User: I have a 71-residue minibinder against a bacterial protein containing an acyl-ACP thioesterase N-terminal hotdog domain. How does it sit?

Target: MGCTEATKAVGATWVVRTHRIKYLRPAFAGEKIVVLTWVSNLRRVLSLRKYKVVRMEDKAVLAEGETDWVFVNTATGKLRSIPKDILSVFEVLPKENEAEVMKHAQD

Starting binder: QDDDENVVIRDKDGNEIEIILTRRSYFVLDPGDVEEVTEEIDLPDGRLSVSVRNRRIAGYRVTVIVLTFTQ

Structure prediction before any mutation:
């Protein structure tokens, strides 16, 4: 059972709490742009997703961002704990391993 | 709820073109569930080529989206 199905089965949904994006450099038409995205943290009621936007030609970082998702009861709109069955389908890239992963992504 | 992801591209004349990416659900990140999807999207100011692939990099799952906008 996928994570979306499991979330619906417990009467829950994910809601965006915050977006943050920092624009560092412009991108232009014709350029090949790579967006890398991953789940950085998974807590009792929260999932943190991060983004890195890179120009392929020169590997310049164009933008960085993150989104907090909160797990809520669909009927009440109140925060609730993420069940273990749902937690088990997430693959998390912890902050301490980001630099290594990003270095290898350039290869 | 707003699932949009925005990428801002500037054309050669300096005009800003905002590419709104629909946020992928987190189940798209599951190992082995998504291989590679390529789409061509017609936009008012040009054509957007999108390629989405889940990769395993240094043992971790990362979704890689490659974008090219042409006029």
């Amino acid at each position: 059972m996928g994570c979306t199905e499991a979330t619906k089965a417990v009467g829950a949904t994910w809601v965006v709490r915050t977006h943050r994006i920092k624009y560092l450099r412009p991108a232009f038409a014709g350029e090949k742009i790579v967006v890398l995205t991953w789940v950085s943290n998974l807590r009792r009621v929260l999932s943190l997703r991060k983004y890195k936007v890179v120009r392929m030609e020169d590997k310049a970082v164009l933008a960085e961002g993150e989104t907090d998702w909160v797990f809520v009861n669909t009927a009440t709109g109140k925060l609730r704990s993420i069940p273990k069955d749902i937690l088990s389908v997430f693959e998390v890239l912890p902050k301490e391993n980001e630099a290594e992963v990003m270095k290898h992504a350039q290869d | 709820q707003d699932d949009d992801e925005n990428v801002v591209i500037r054309d050669k004349d300096g005009n800003e073109i905002e590419i709104i990416l629909t946020r992928r659900s987190y189940f798209v990140l599951d190992p082995g569930d998504v291989e590679e999807v390529t789409e061509e999207i017609d936009l008012p100011d040009g054509r957007l080529s999108v390629s989405v692939r889940n990769r395993r990099i240094a043992g971790y799952r990362v979704t890689v989206i490659v974008l090219t906008f042409t006029q």

Reply: The structures and binding effects here are computed, not measured, and may be mistaken. The binder's last strand pairs with a target strand, its T63, V65 position (initially I65) and L67 making backbone hydrogen bonds to target T37, V35 and I33. Binder I57 and Y60 rest against the target's C-terminal helix, and binder R56 forms a salt bridge with target E91. The binder's first strand lies along target Y23, A27 and F28.

User: What happens with Q1F and N6L in the binder?

Reply: Q1 has no lasting target contact, and N6 only grazes target I21 and Y23. By the model, this mutant is about as likely to bind as the parent sequence, which stays. F1 reaches target V15, but L6 remains marginal. A contact from a flexible chain end probably adds little.

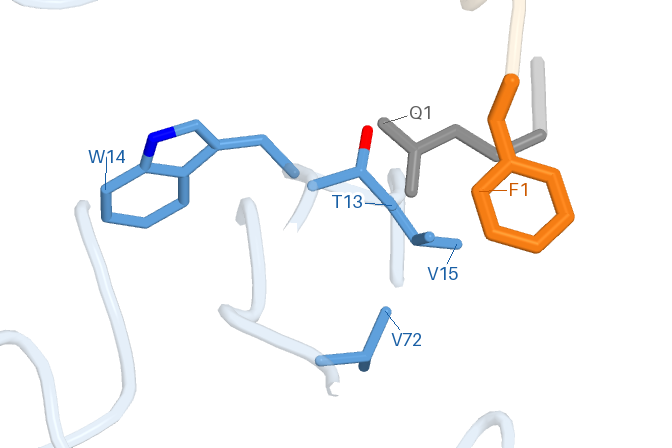
Q1F near target T13, W14, V15 and V72, with the old side chain gray, the new one orange and the target's residues blue. Dashes in these pictures mark polar contacts in a single prediction; a bond that most other predictions lack is treated as absent in the text.

User: And D30L with I65V?

Reply: D30 just brushes target C3, while I65 lies against target V35 and pairs with its backbone. The model makes this mutant more likely to bind, so it becomes the parent sequence. The binder repositions: L30 rests on target R49, and its backbone hydrogen-bonds to target R49 and W69. V65 keeps the strand pairing, and binder N15 gains hydrogen bonds to the backbone of target C3 and T4. Leucine may suit the hydrocarbon stretch of the arginine, though either mutation could be responsible.

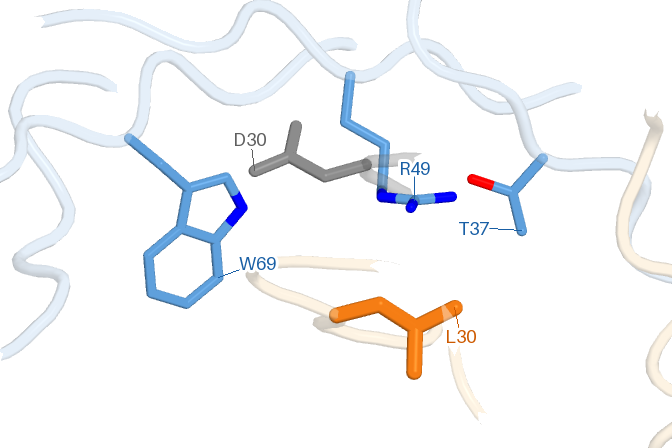
D30L beside target T37, R49 and W69.

User: What about R24T and T68I?

Reply: R24 makes a backbone hydrogen bond with target A27, and T68 skims target G30, E31 and K32. Binding is more likely, by the model, and both mutations join the parent sequence. T24 keeps the backbone bond and adds contact with target P26, I68 leans on target K32, and binder F27 meets target Y51. Extra nonpolar contact may explain the gain, but the two contributions cannot be separated.

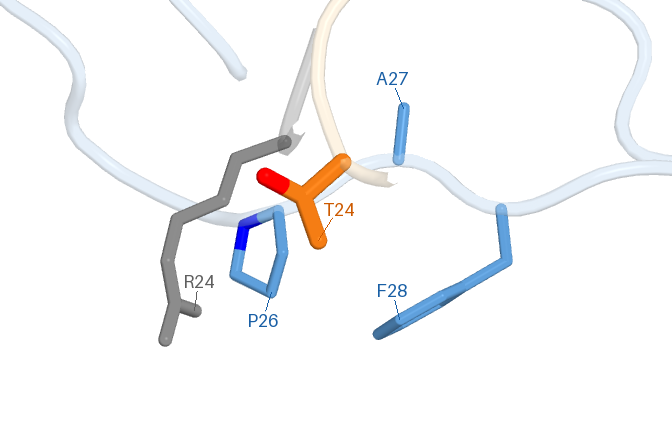
R24T with target P26, A27 and F28.

User: How does I68Y fare?

Reply: I68 lies along target K32. With tyrosine there, the model finds the binder less likely to bind, so isoleucine stays. Y68 touches target G30, E31 and K32, but the binder moves, and its T24 loses target P26 and A27. The bulky ring seems to gain local contact at the expense of the wider fit.

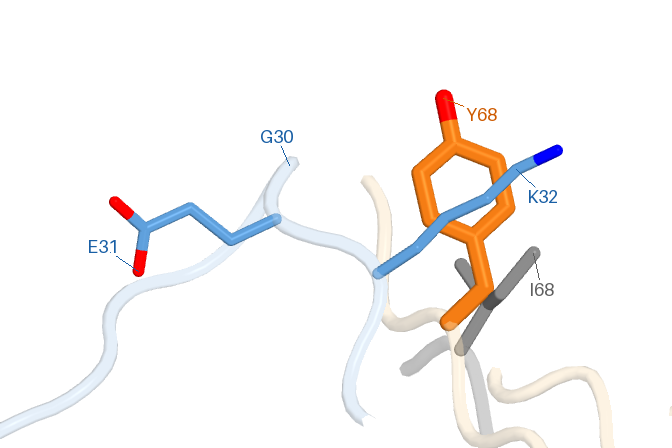
I68Y against target G30, E31 and K32.

User: What do L30F and R61Y do?

Reply: L30 contacts target T37 and R49, with backbone hydrogen bonds to target R49 and W69. R61 forms a salt bridge with target E91. This mutant is far less likely to bind, by the model, and is set aside. In a changed pose, F30 sits on target V89 and F90 without those hydrogen bonds, and Y61 touches target E91 with no charge to pair. Either a displaced loop or the lost salt bridge could be costly.

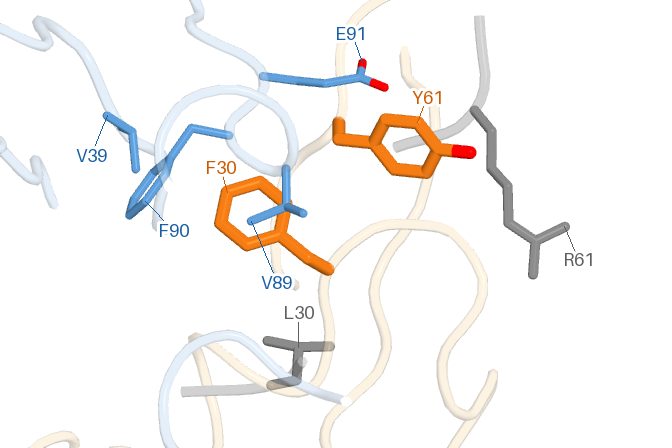
L30F and R61Y with target V39, V89, F90 and E91.

User: And P31K with F69I?

Reply: P31 rests on target W14 and W69, and F69 has a backbone hydrogen bond with target G30. The modelled likelihood of binding hardly changes, and the parent sequence is kept. K31 contacts both tryptophans, plausibly through its hydrocarbon chain, and I69 retains the backbone bond, which needs no particular side chain.

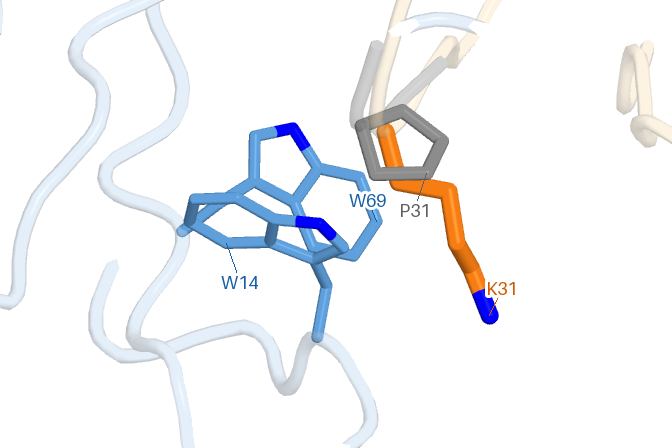
P31K beside target W14 and W69.

User: What about R56Y and V65A?

Reply: R56 pairs its charge with target E91, and V65 pairs its backbone with target V35. The model rates this mutant less likely to bind, so neither mutation is kept. Y56 touches and hydrogen-bonds to target E91, and A65 retains the backbone bond. A neutral partner may hold glutamate less well, and alanine favors a strand less than valine does; either could matter.

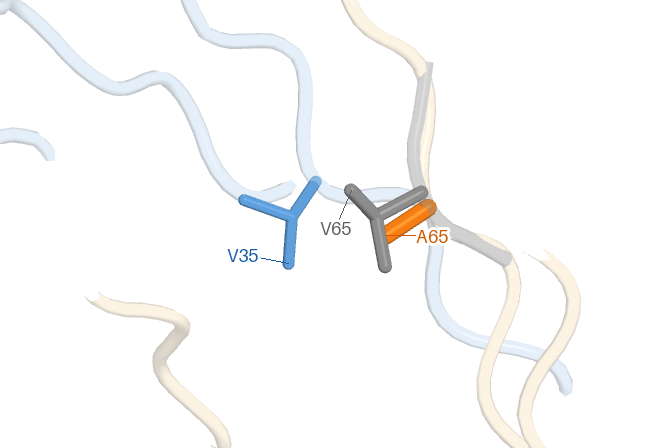
V65A next to target V35.

User: Suppose T24R is combined with G32S?

Reply: T24 touches target P26 and bonds to the backbone of target A27, while G32's backbone hydrogen-bonds to target R49. By the model, binding is about equally likely, leaving the parent sequence unchanged. R24 keeps the backbone bond but loses the proline contact. S32 trades its hydrogen bond for contact with target C3 and F90. These changes may be minor, or may offset each other.

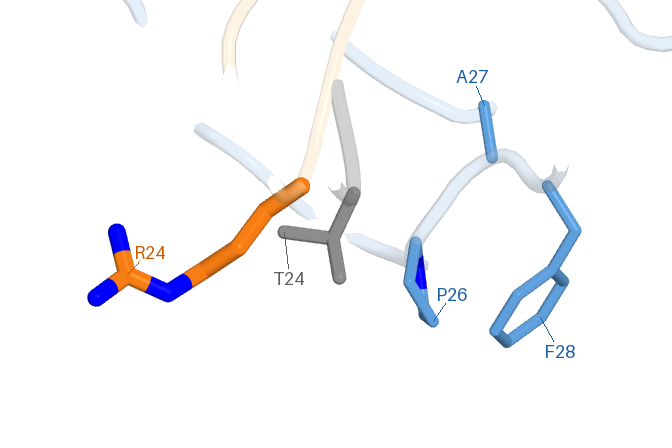
T24R with target P26, A27 and F28.

User: And T24Y with I57L?

Reply: T24 sits at target P26 and A27, and I57 lies on target V101, H104 and A105. This pair leaves the binder less likely to bind, by the model, and is dropped. L57 reaches the same helix residues, but Y24 has no stable contact. Losing the backbone bond that both threonine and arginine make is a plausible cause, although the leucine may contribute.

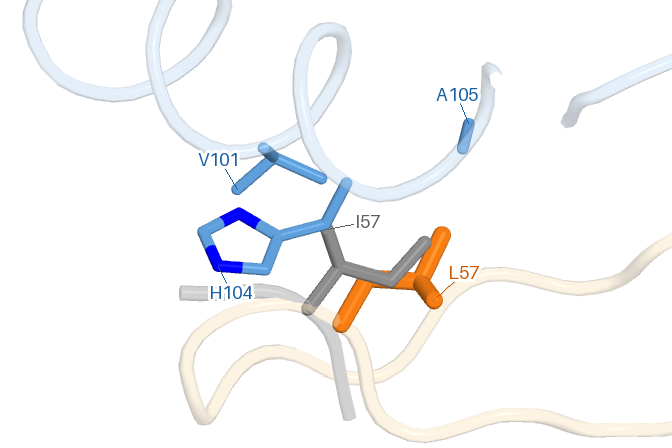
I57L against target V101, H104 and A105.

User: What does D33P do?

Reply: D33 forms a salt bridge with target R49. With proline, the model judges the binder more likely to bind, and this mutant becomes the parent sequence. P33 gives up the salt bridge and settles against target C3, V89 and F90. Covering that hydrophobic patch is apparently worth more than the charge pair, and proline may also stiffen the loop.

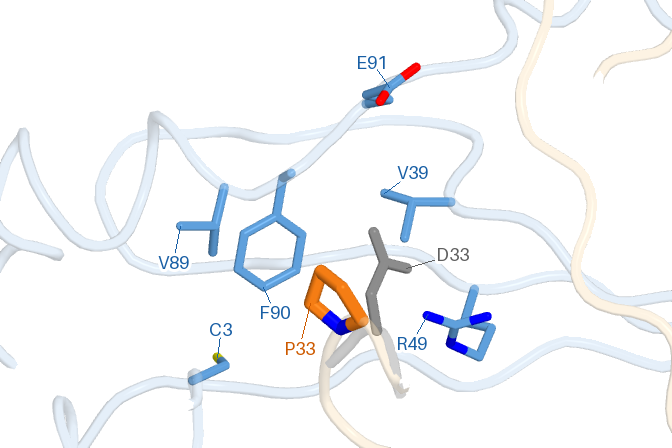
D33P among target C3, V39, R49, V89, F90 and E91.

User: How about P33V?

Reply: P33 contacts target C3, V89 and F90. The valine mutant is less likely to bind, by the model, so proline remains. V33 keeps target V89 and F90 but misses C3, and binder N15 loses its hold on target G2 and C3. Being hydrophobic seems insufficient here; proline's shape or rigidity probably matters too.

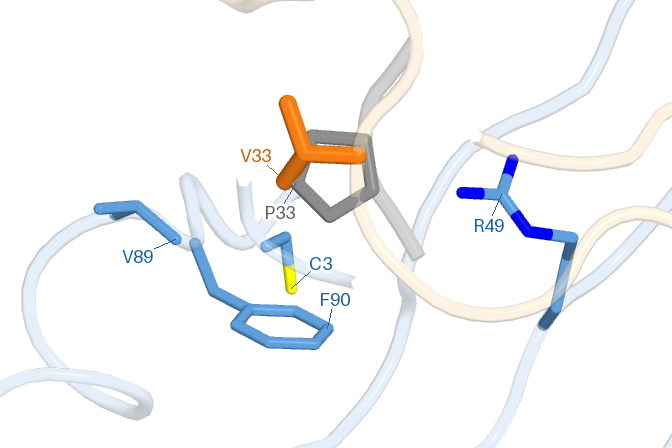
P33V with target C3, R49, V89 and F90.

User: What happens with Y26H and I57V?

Reply: Y26 lies against target A27 and I33, and I57 against target V101, H104 and A105. Binding becomes much less likely, by the model, and the parent sequence stands. V57 keeps its helix contacts, but H26 makes no lasting contact, the pose changes, and binder N15 leaves the target's N-terminus. The smaller, more polar histidine may fit that nonpolar spot poorly, though its effect is not isolated.

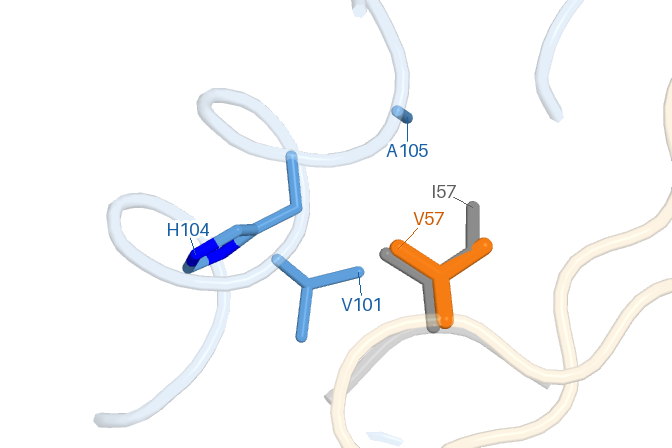
I57V against target V101, H104 and A105.

User: And D13N with R23T?

Reply: D13 only grazes target G2 and E5, as R23 does target A27 and F28. The model sees this mutant as about as likely to bind, and it is not carried forward. N13 and T23 remain just as peripheral, which probably explains why removing both charges matters little.

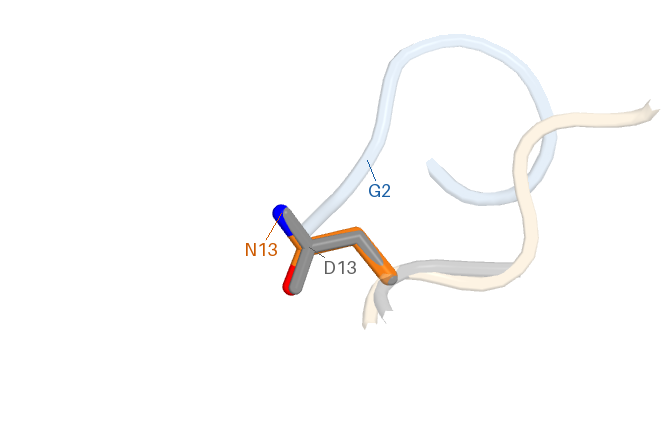
D13N near target G2.

User: What about A58R?

Reply: A58 touches target E100. The chance of binding is essentially unchanged, by the model, so alanine stays. R58 forms a salt bridge with target E100 and also contacts H104. An exposed charge pair may barely repay the cost of shedding water and restraining a long side chain.

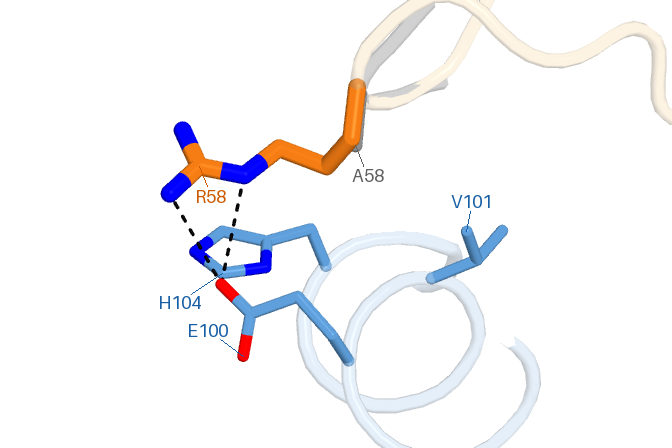
A58R with target E100, V101 and H104.

User: How do V65Q and L67E fare?

Reply: V65 and L67 pair with the backbone of target V35 and I33. By the model, this mutant is far less likely to bind, and it is discarded. Q65 and E67 keep those hydrogen bonds, but the binder shifts and its T24 and Y26 lose target A27. Polar side chains may be unwelcome beside these hydrophobic target residues, or may unsettle the binder's own sheet.

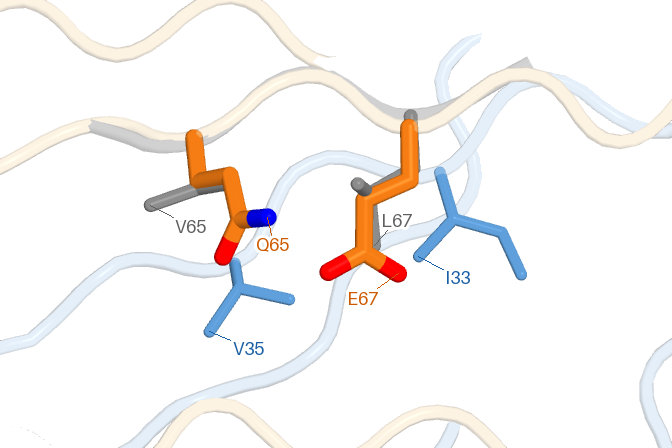
L67E and V65Q beside target I33 and V35.

User: And S25P with Y26F?

Reply: S25 touches target Y23, and Y26 touches target A27 and I33. The model makes binding much less likely, so the parent sequence is retained. Neither P25 nor F26 holds a target contact, and binder T24, F27 and V28 lose contacts too. Proline lacks a backbone NH and could disrupt this strand, but the missing tyrosine hydroxyl may also count.

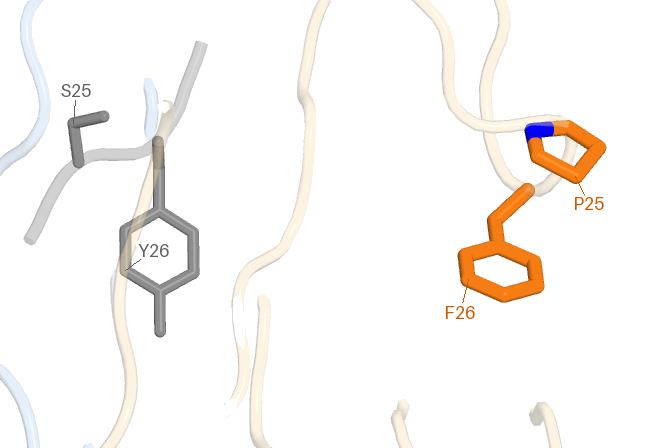
Y26F and S25P, with no target residue close enough to be drawn.

User: What do L29M and L30Q do?

Reply: L29 lightly brushes target H19, Y51, T67 and W69. L30 rests on target R49, its backbone bonded to target R49 and W69. This mutant is far less likely to bind, by the model, and is not kept. M29 reaches target V16 and H19, while Q30 keeps the backbone bonds but loses the side-chain contact. The binder moves, and its N15 detaches from the target's N-terminus. Position 30 may need leucine's size and nonpolar character, though methionine could share the blame.

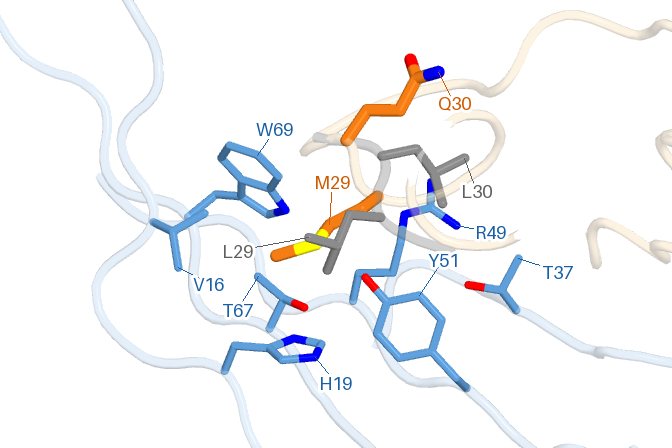
L30Q and L29M among target V16, H19, T37, R49, Y51, T67 and W69.

User: Which design is best overall?

Reply: The one carrying R24T, D30L, D33P, I65V and T68I. By the model, it is far more likely to bind than the starting design, and its interface is predicted with confidence.

Final binder: QDDDENVVIRDKDGNEIEIILTRTSYFVLLPGPVEEVTEEIDLPDGRLSVSVRNRRIAGYRVTVVVLIFTQ

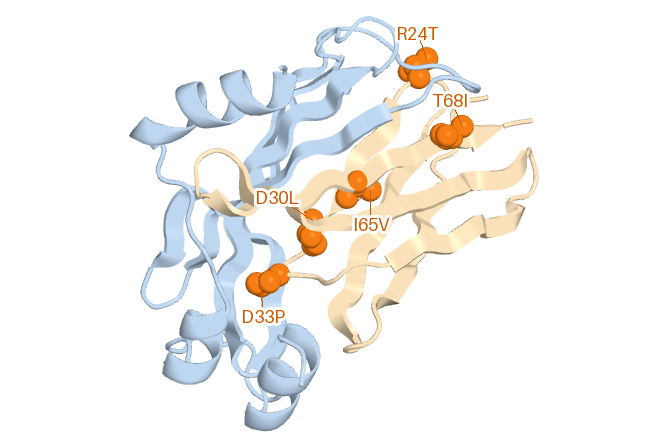
The whole final complex, with the target pale blue, the binder pale orange and the side chains that differ from the start as orange spheres.

User: So what does this target want from a binder?

Reply: The predictions favor two stretches of contact. One is binder 63 to 69, paired along target T37 to G30, with strand-friendly hydrophobic residues at 65 and 67 and isoleucine rather than tyrosine at 68. The other is binder 24 to 33: threonine or arginine at 24 with its backbone bonded to target A27, Y26 on target I33, F27 and V28 on target Y51, leucine at 30 by target R49, and proline at 33 on target C3, V89 and F90. Around these, binder N15 holds the target's N-terminus, I57 and Y60 give the helix hydrophobic partners, and R56 supplies a positive charge for target E91.

The predictions disfavor valine in place of P33 and, on evidence from paired mutations, proline at 25, replacing Y26 or L30, tyrosine at 24, 56 or 61, and polar side chains at 65 and 67. Extra contacts at the rim, as at binder 1 and 58, bring no clear predicted gain.